The target is a bacterial DUF6504 domain-containing protein.

Target sequence (residues cited without a prefix): MAGDTREKFVSEPLHPVPGTADPAALSRGEPGLPGKFIWRGKEYVVKCVLESWKSSDLSCGELYLRRHWFRVETEDRLNITLYCLRQAGGSARSRKNRWWVYSFREES

Starting antibody Fv (heavy chain H: and light chain L:, each numbered sequentially): VH: QVQLVQSGAEVKKPGSSVKVSCKASGGTFSRFFISWVRQAPGQGLEWMGWINASSNRANYAQKFQGRVIITADESSNTAYMELNSLKSEDTAVYYCAKLLTEELGGFPLVQGGTLDIWGQGTMVTVSS VL: DIVLTQTPLSLPVSLGDQASISCRSSQSLLHPNGNNYLHWYLQKPGQSPKLLIYKASNRFSGVPDRFSGSGSGTDFTLKISRVEAEDLGVYFCSQSLDIYSATFGAGTKLELK

Here is the predicted structure of the unmutated complex.
Amino acid sequence: MAGDTREKFVSEPLHPVPGTADPAALSRGEPGLPGKFIWRGKEYVVKCVLESWKSSDLSCGELYLRRHWFRVETEDRLNITLYCLRQAGGSARSRKNRWWVYSFREES
Amino acid sequence: QVQLVQSGAEVKKPGSSVKVSCKASGGTFSRFFISWVRQAPGQGLEWMGWINASSNRANYAQKFQGRVIITADESSNTAYMELNSLKSEDTAVYYCAKLLTEELGGFPLVQGGTLDIWGQGTMVTVSS
Amino acid sequence: DIVLTQTPLSLPVSLGDQASISCRSSQSLLHPNGNNYLHWYLQKPGQSPKLLIYKASNRFSGVPDRFSGSGSGTDFTLKISRVEAEDLGVYFCSQSLDIYSATFGAGTKLELK
């Protein structure tokens, strides 16, 4: 049922598999959607993207907090919303992309 | 030039089932998302569900859950909608339609669930 | 379910008139990503619906620029700057804020006086 699949909101890290990120985004200096990632000890392979967007942190005064969001479906049919939290303007040594699971939809 | 061509009109008795086909040409079928929408005579549009052709994962409107089965066959570039336990109120034109997509990193990216290419429609009449 | 209310249900016009069609949603269609998930379709007699506007204001490829969409949140408008004969038919708004639960408005019939 369309109403049986429910969004579960979490705040958990995920780990991109190295070498699988979108090379076009990386060449623009942006976080690239990882083609594969590990979450809760399991590897997932991205199959398609249902939504993609960018957001800036609202008015909290943190100009360095930007999020690059993706809702994806994986080969084993996981529907998951993830984002990369990227600090703007840090030194190269201190700068890192951090990937998070925001939510997922449970199977019915 | 993507086109969706549907199977022909059907006349069915109450309690029976109907299976409507939707054959895609052009583009890459495994990258498509196919939605099914119906329109009863003189009425508006009613969304039934959609399928991701690459994963063969279907999603259904609550009203149709348990009665509708949506599938995709990559080998024939064809999506199917089967509606079971037909009633007279199921008399309608049934449309398949493709979700609008763009490219993101080699993956199809859905554009708001909008329906850019529609099949011609299949009239299904349910009468005793 | 998100209910879409279109007004008017029938809009008689003369060719060359400006036309305006309203769609009001029972809930905000503004997604956290900044997009409004409200779309417009035209269905001519005996034809399948055709996409005109997606995400409130984006004209679909091949749609004449006399069509424009506007609005945000719960109130949306489709405007036709100069109605032509080919524009006659039924206009539907549709929402897909949750792509697993799309709905349609009842339609607005654009017809000659």

All structures and binding outcomes here are predictions from modeled complexes, not measurements.

## L:Y100M

Against the target, L:Y100M makes for a worse predicted binder than the starting design. In CDR-L3, the tyrosine hydrogen-bonds to N79 and packs against R105, whereas the mutant has no reliable pose. Methionine lacks both ring and hydroxyl, so it probably suits this polar patch less well.

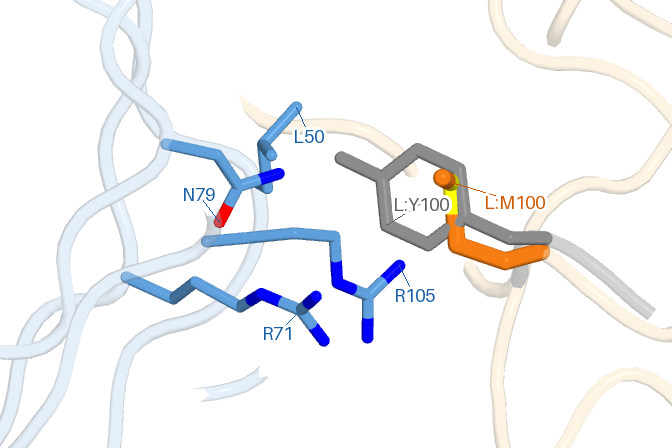
L:Y100M near N79 and R105, with the old side chain gray, the new one orange and target residues blue. These views use one predicted model apiece and draw its polar contacts as dashes; some don't hold up in repeat predictions, and the text doesn't count them.

## H:N52V and H:R57E

Calculations indicate that H:N52V with H:R57E disfavors complex formation. Both original CDR-H2 residues engage E73, H:N52 by a hydrogen bond and H:R57 by a salt bridge; the arginine also bonds to the backbone of R77. The mutant cannot be placed confidently. Valine offers no side-chain hydrogen bond and glutamate may repel E73, but their effects are not separated.

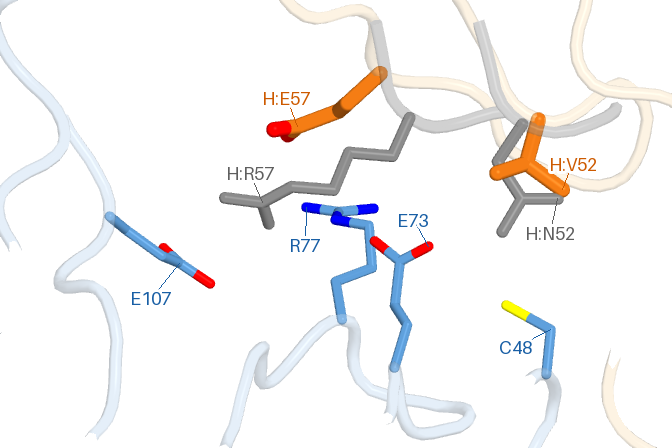
H:N52V and H:R57E, overlaid on the earlier pose, near E73 and R77.

## H:F107L and H:V110L

CDR-H3 receives H:F107L and H:V110L, and predicted binding improves. H:F107 lies across L33 and V46 through V49, while the leucine touches only V46 and V49. H:L110 keeps the valine's backbone hydrogen bond to V49 and its packing on L50. Elsewhere, L:H31 gains packing on E51, H:F33 leaves L50, and H:R57 loses its bonds to E73 and R77. These contacts do not explain the gain. Both substitutions enter the current lead.

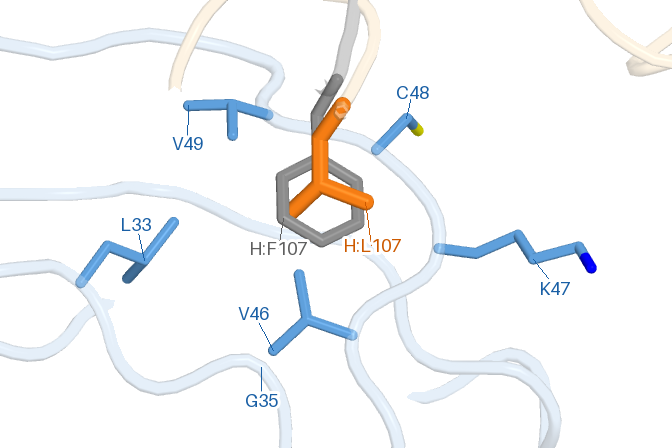
H:F107L beside L33, V46, K47, C48 and V49.

## H:L104N and H:L109F

Together, H:L104N and H:L109F make for a worse binder in the model. In CDR-H3, H:L104 packs on V49 and F70, and H:L109 on V49 and E51. No dependable pose emerges for the mutant. Asparagine seems a poor partner for a hydrophobic patch, though either substitution could be responsible.

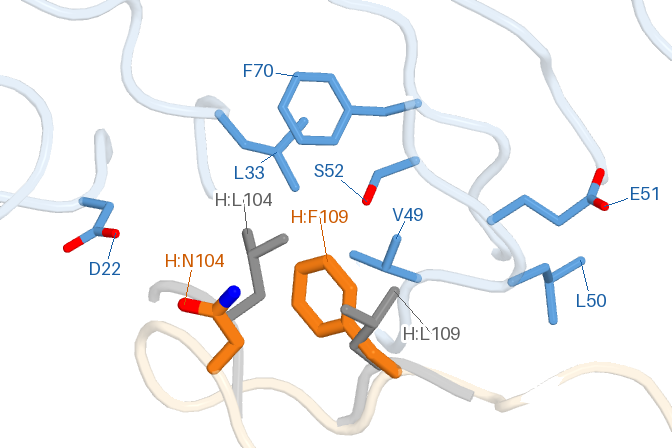
H:L104N and H:L109F around V49, E51 and F70.

## H:L109F

Calculations indicate that H:L109F alone strongly disfavors complex formation. The leucine's contacts with V49 and E51 give way to an uncertain pose, so the cause is unclear. This substitution could account for the previous decline without any contribution from H:L104N.

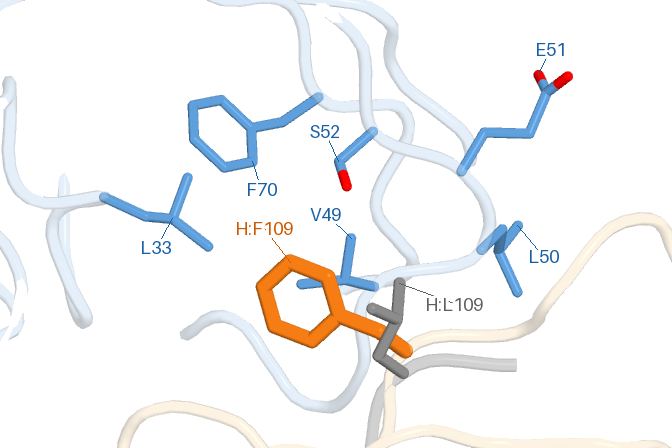
H:L109F near V49, E51 and S52.

## H:G105Y

With H:G105Y in CDR-H3, predicted binding is about unchanged. The glycine only grazes D22, while tyrosine packs against D22, A25, G32, L33 and F70 and hydrogen-bonds to E30. The extra contact brings no clear benefit, perhaps because losing glycine's flexibility offsets it. The current lead keeps glycine.

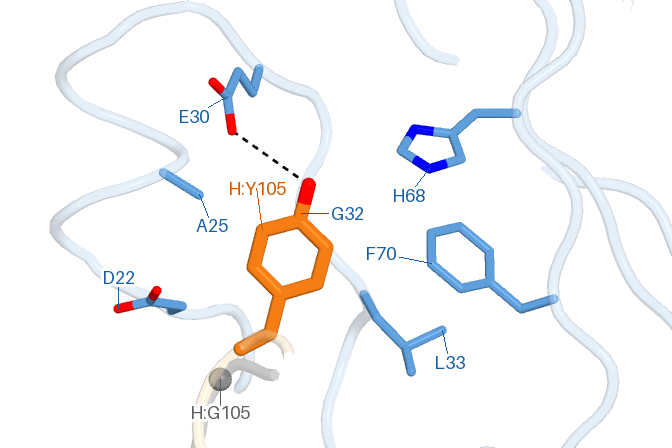
H:G105Y among D22, A25, E30, L33 and F70.

## H:R57T and L:D98S

Combining H:R57T and L:D98S makes for a better predicted binder. In the current lead, H:R57 forms a salt bridge with E107 but sits against the like-charged R77. Threonine instead hydrogen-bonds to E73, as H:S55 now does too. In CDR-L3, L:S98 gives up the aspartate's salt bridge to R105 and has no steady contact, and L:H31 loses its packing on E51. Relief of repulsion may outweigh the lost salt bridges, although neither substitution is tested alone. Both are carried forward.

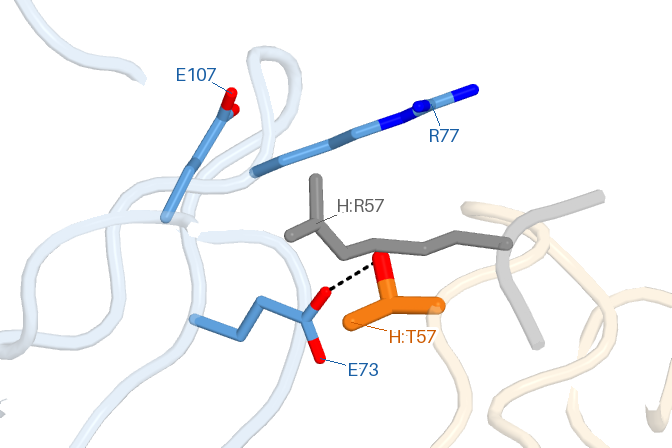
H:R57T beside E73, R77 and E107.

## H:L110D

Calculations indicate that H:L110D strongly disfavors complex formation. The leucine packs on L50 while its backbone bonds to V49; with aspartate, the pose is unresolved. Burying a charge against L50 is probably costly and may disturb that backbone pairing.

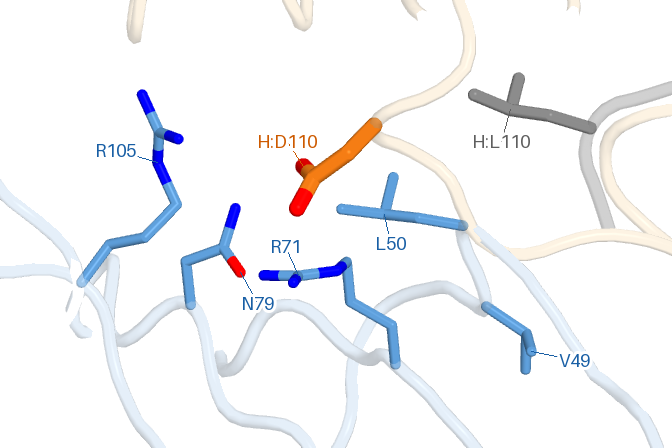
H:L110D, overlaid on the earlier pose, near V49 and L50.

## H:L107N

The next substitution is H:L107N, and predicted binding declines sharply. In the current lead, the leucine rests on V46, K47 and V49, but the mutant has no trustworthy pose. Since phenylalanine and leucine both pack here and asparagine is close to leucine in size, polarity is the likely problem.

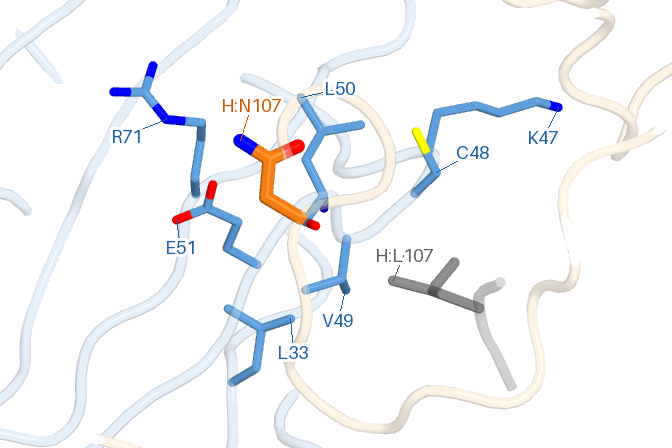
H:L107N, overlaid on the earlier pose, near K47, C48 and V49.

## H:N59Y and H:G105P

H:N59Y with H:G105P makes for a far worse predicted binder. H:N59 in CDR-H2 has no stable target contact and H:G105 only brushes D22, so little direct contact is at stake, yet the mutant's placement is uncertain. Proline may distort CDR-H3 where tyrosine is tolerated, or H:Y59 may crowd the interface.

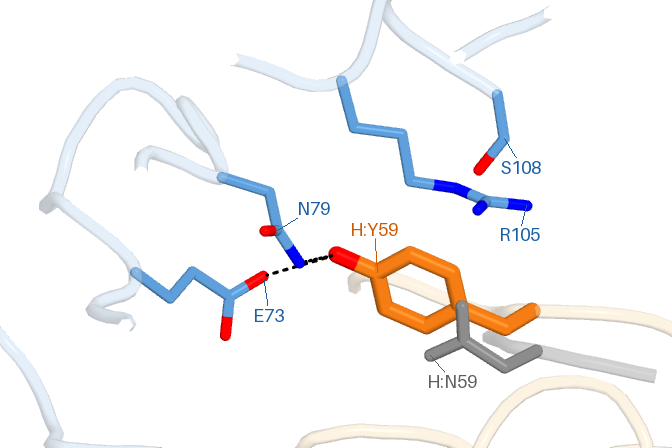
H:N59Y near E73, N79 and R105.

## H:L110V and L:Y100F

Calculations indicate that H:L110V with L:Y100F disfavors complex formation. Restoring valine preserves the backbone bond to V49 and the packing on L50, and H:L104 gains contact with V49. L:F100 packs on N79 and R105 but cannot form the tyrosine's hydrogen bond to N79. A role for that hydroxyl would fit the L:Y100M result, though the smaller valine may also contribute.

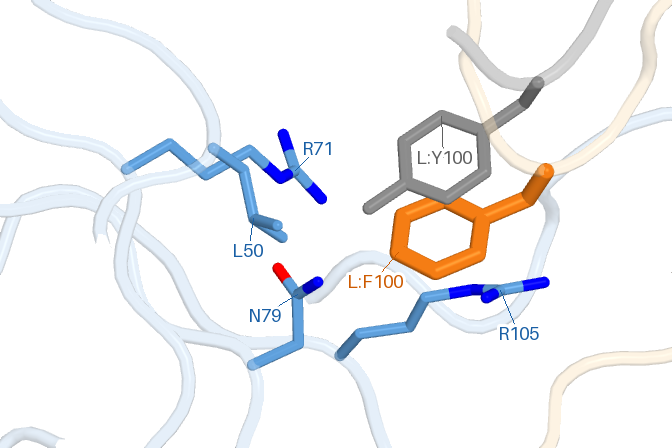
L:Y100F beside N79 and R105.

## H:L110Y

The current lead receives H:L110Y, and predicted binding declines. The backbone bond to V49 survives, but the side chain packs on C48 instead of L50. H:F33, H:L104 and H:Q111 gain contacts with L50, V49 and E51, respectively, while H:T57 loses its bond to E73 and H:L107 leaves K47. The ring appears to shift the interface, suggesting that an aliphatic side chain fits better.

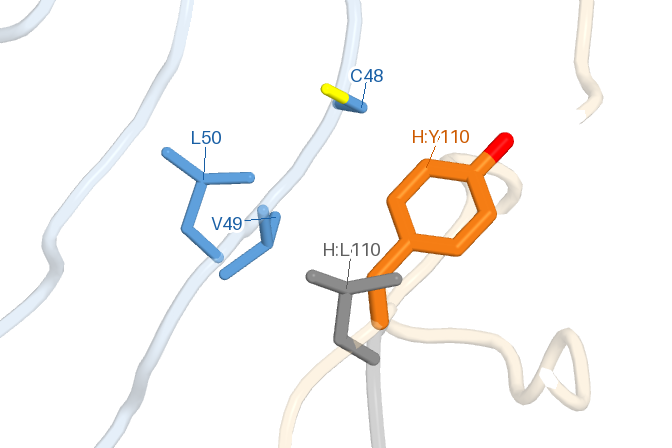
H:L110Y beside C48, V49 and L50.

## H:L109Y

Against the target, H:L109Y makes for a better predicted binder. Tyrosine retains the leucine's contacts with V49 and E51 and extends to S52. H:L104 gains contact with V49 as H:L107 loses it. Given the H:L109F result, a ring alone seems insufficient. The hydroxyl may suit the polar surroundings, but no hydrogen bond is seen, and phenylalanine was tested in an earlier lead. H:Y109 is carried forward.

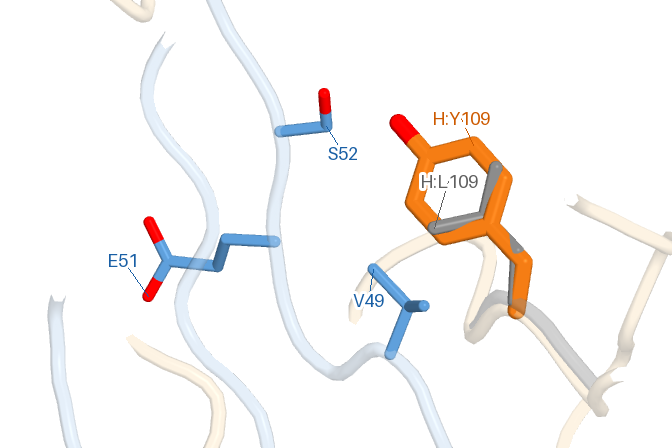
H:L109Y against V49, E51 and S52.

## H:N52Y and H:T57Y

Calculations indicate that H:N52Y with H:T57Y is roughly neutral toward complex formation. Both positions give up hydrogen bonds to E73. Instead, H:Y52 bonds to the K47 backbone and packs on C48, and H:Y57 packs on R77 and E107. H:F33 and H:L107 also regain L50 and V49, respectively. Gains and losses seem to balance, and the current lead stands.

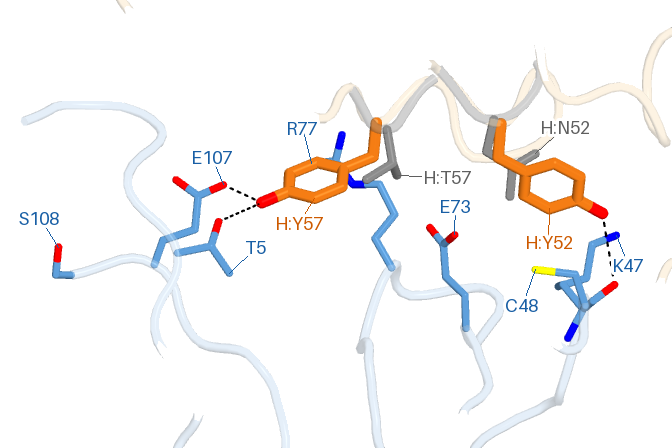
H:N52Y and H:T57Y around K47, C48, E73, R77 and E107.

## H:S55L

CDR-H2 receives H:S55L, and predicted binding improves. Leucine forfeits the serine's hydrogen bond to E73 but keeps the backbone bond to R77 and packs against K47, E73 and E75. H:T57 also gains packing on R77. The carbon stems of these charged target residues probably offer a useful nonpolar surface. H:L55 joins the current lead.

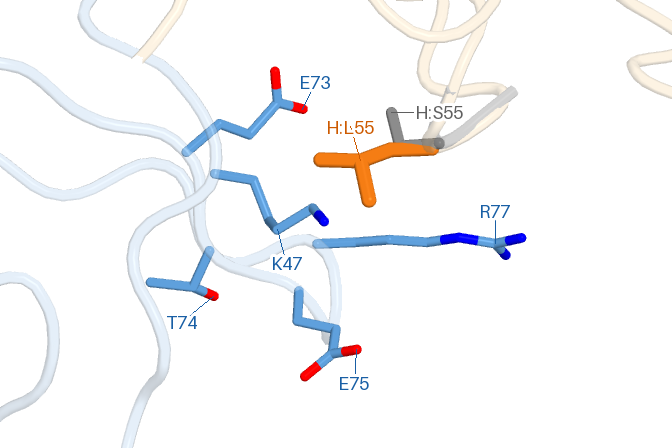
H:S55L among K47, E73, E75 and R77.

## H:L55Y and H:T57Y

H:L55Y with H:T57Y makes for a far worse predicted binder. H:Y55 still packs on K47 and E75 and adds a hydrogen bond to E75, but loses the leucine's contacts with E73 and R77. H:Y57 retains only the packing on R77, and H:N52 also loses its bond to E73. Further away, H:L107 and H:Y109 gain contacts, while L:P32 leaves W53 and L:N33 loses its bond to the S52 backbone. H:Y57 is tolerated alongside H:Y52, so H:Y55 or the pairing may be what displaces the binder.

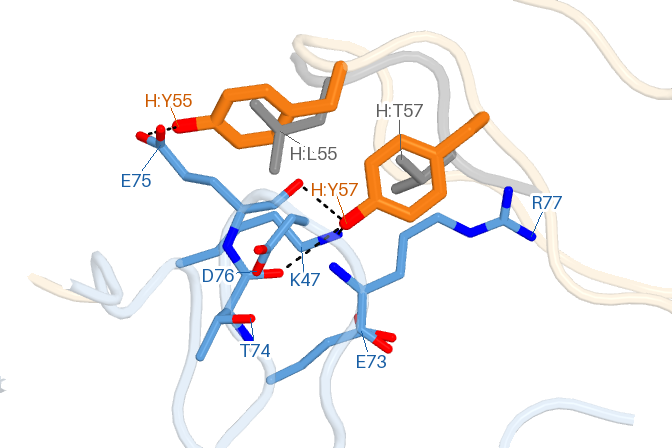
H:L55Y and H:T57Y near K47, E73, E75 and R77, with the old binder overlaid on the new pose.

## What the predictions favor

The best design carries H:S55L, H:R57T, H:F107L, H:L109Y, H:V110L and L:D98S. It is predicted to bind far better than the starting design, with a confidently modeled interface.

Final sequence: VH: QVQLVQSGAEVKKPGSSVKVSCKASGGTFSRFFISWVRQAPGQGLEWMGWINASLNTANYAQKFQGRVIITADESSNTAYMELNSLKSEDTAVYYCAKLLTEELGGLPYLQGGTLDIWGQGTMVTVSS VL: DIVLTQTPLSLPVSLGDQASISCRSSQSLLHPNGNNYLHWYLQKPGQSPKLLIYKASNRFSGVPDRFSGSGSGTDFTLKISRVEAEDLGVYFCSQSLSIYSATFGAGTKLELK

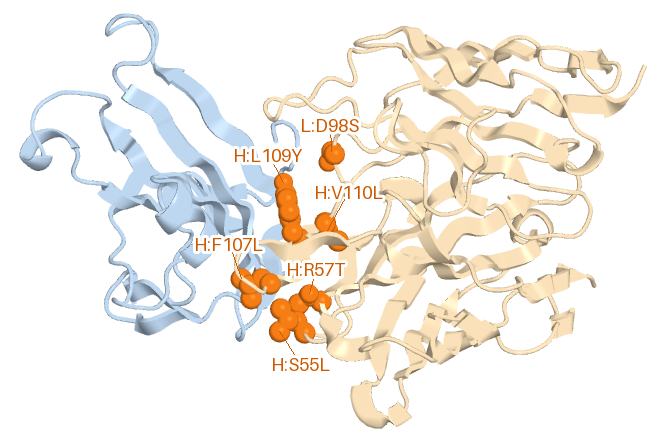
The final complex, with the target pale blue, the binder pale orange and side chains that differ from the start as orange spheres.

The predictions favor a CDR-H3 that pairs with the backbone of V49 through H:P108 and H:L110, surrounded by hydrophobic packing. Leucines suit H:104 against L33, V49 and F70, H:107 against V46 and K47, and H:110 against L50. Tyrosine is preferred at H:109, where it reaches E51 and S52.

In CDR-H2, the favored arrangement has small, neutral hydrogen-bond donors facing E73 at H:52 and H:57, with leucine at H:55 across K47, E73 and E75. On the light chain, it retains L:Y100 against N79 and R105, and L:H31 through L:N33 against W53.

The models argue against asparagine at H:107, aspartate or tyrosine at H:110, phenylalanine at H:109, methionine at L:100, and paired tyrosines at H:55 and H:57. Extra contacts alone do not reliably improve predicted binding to this target.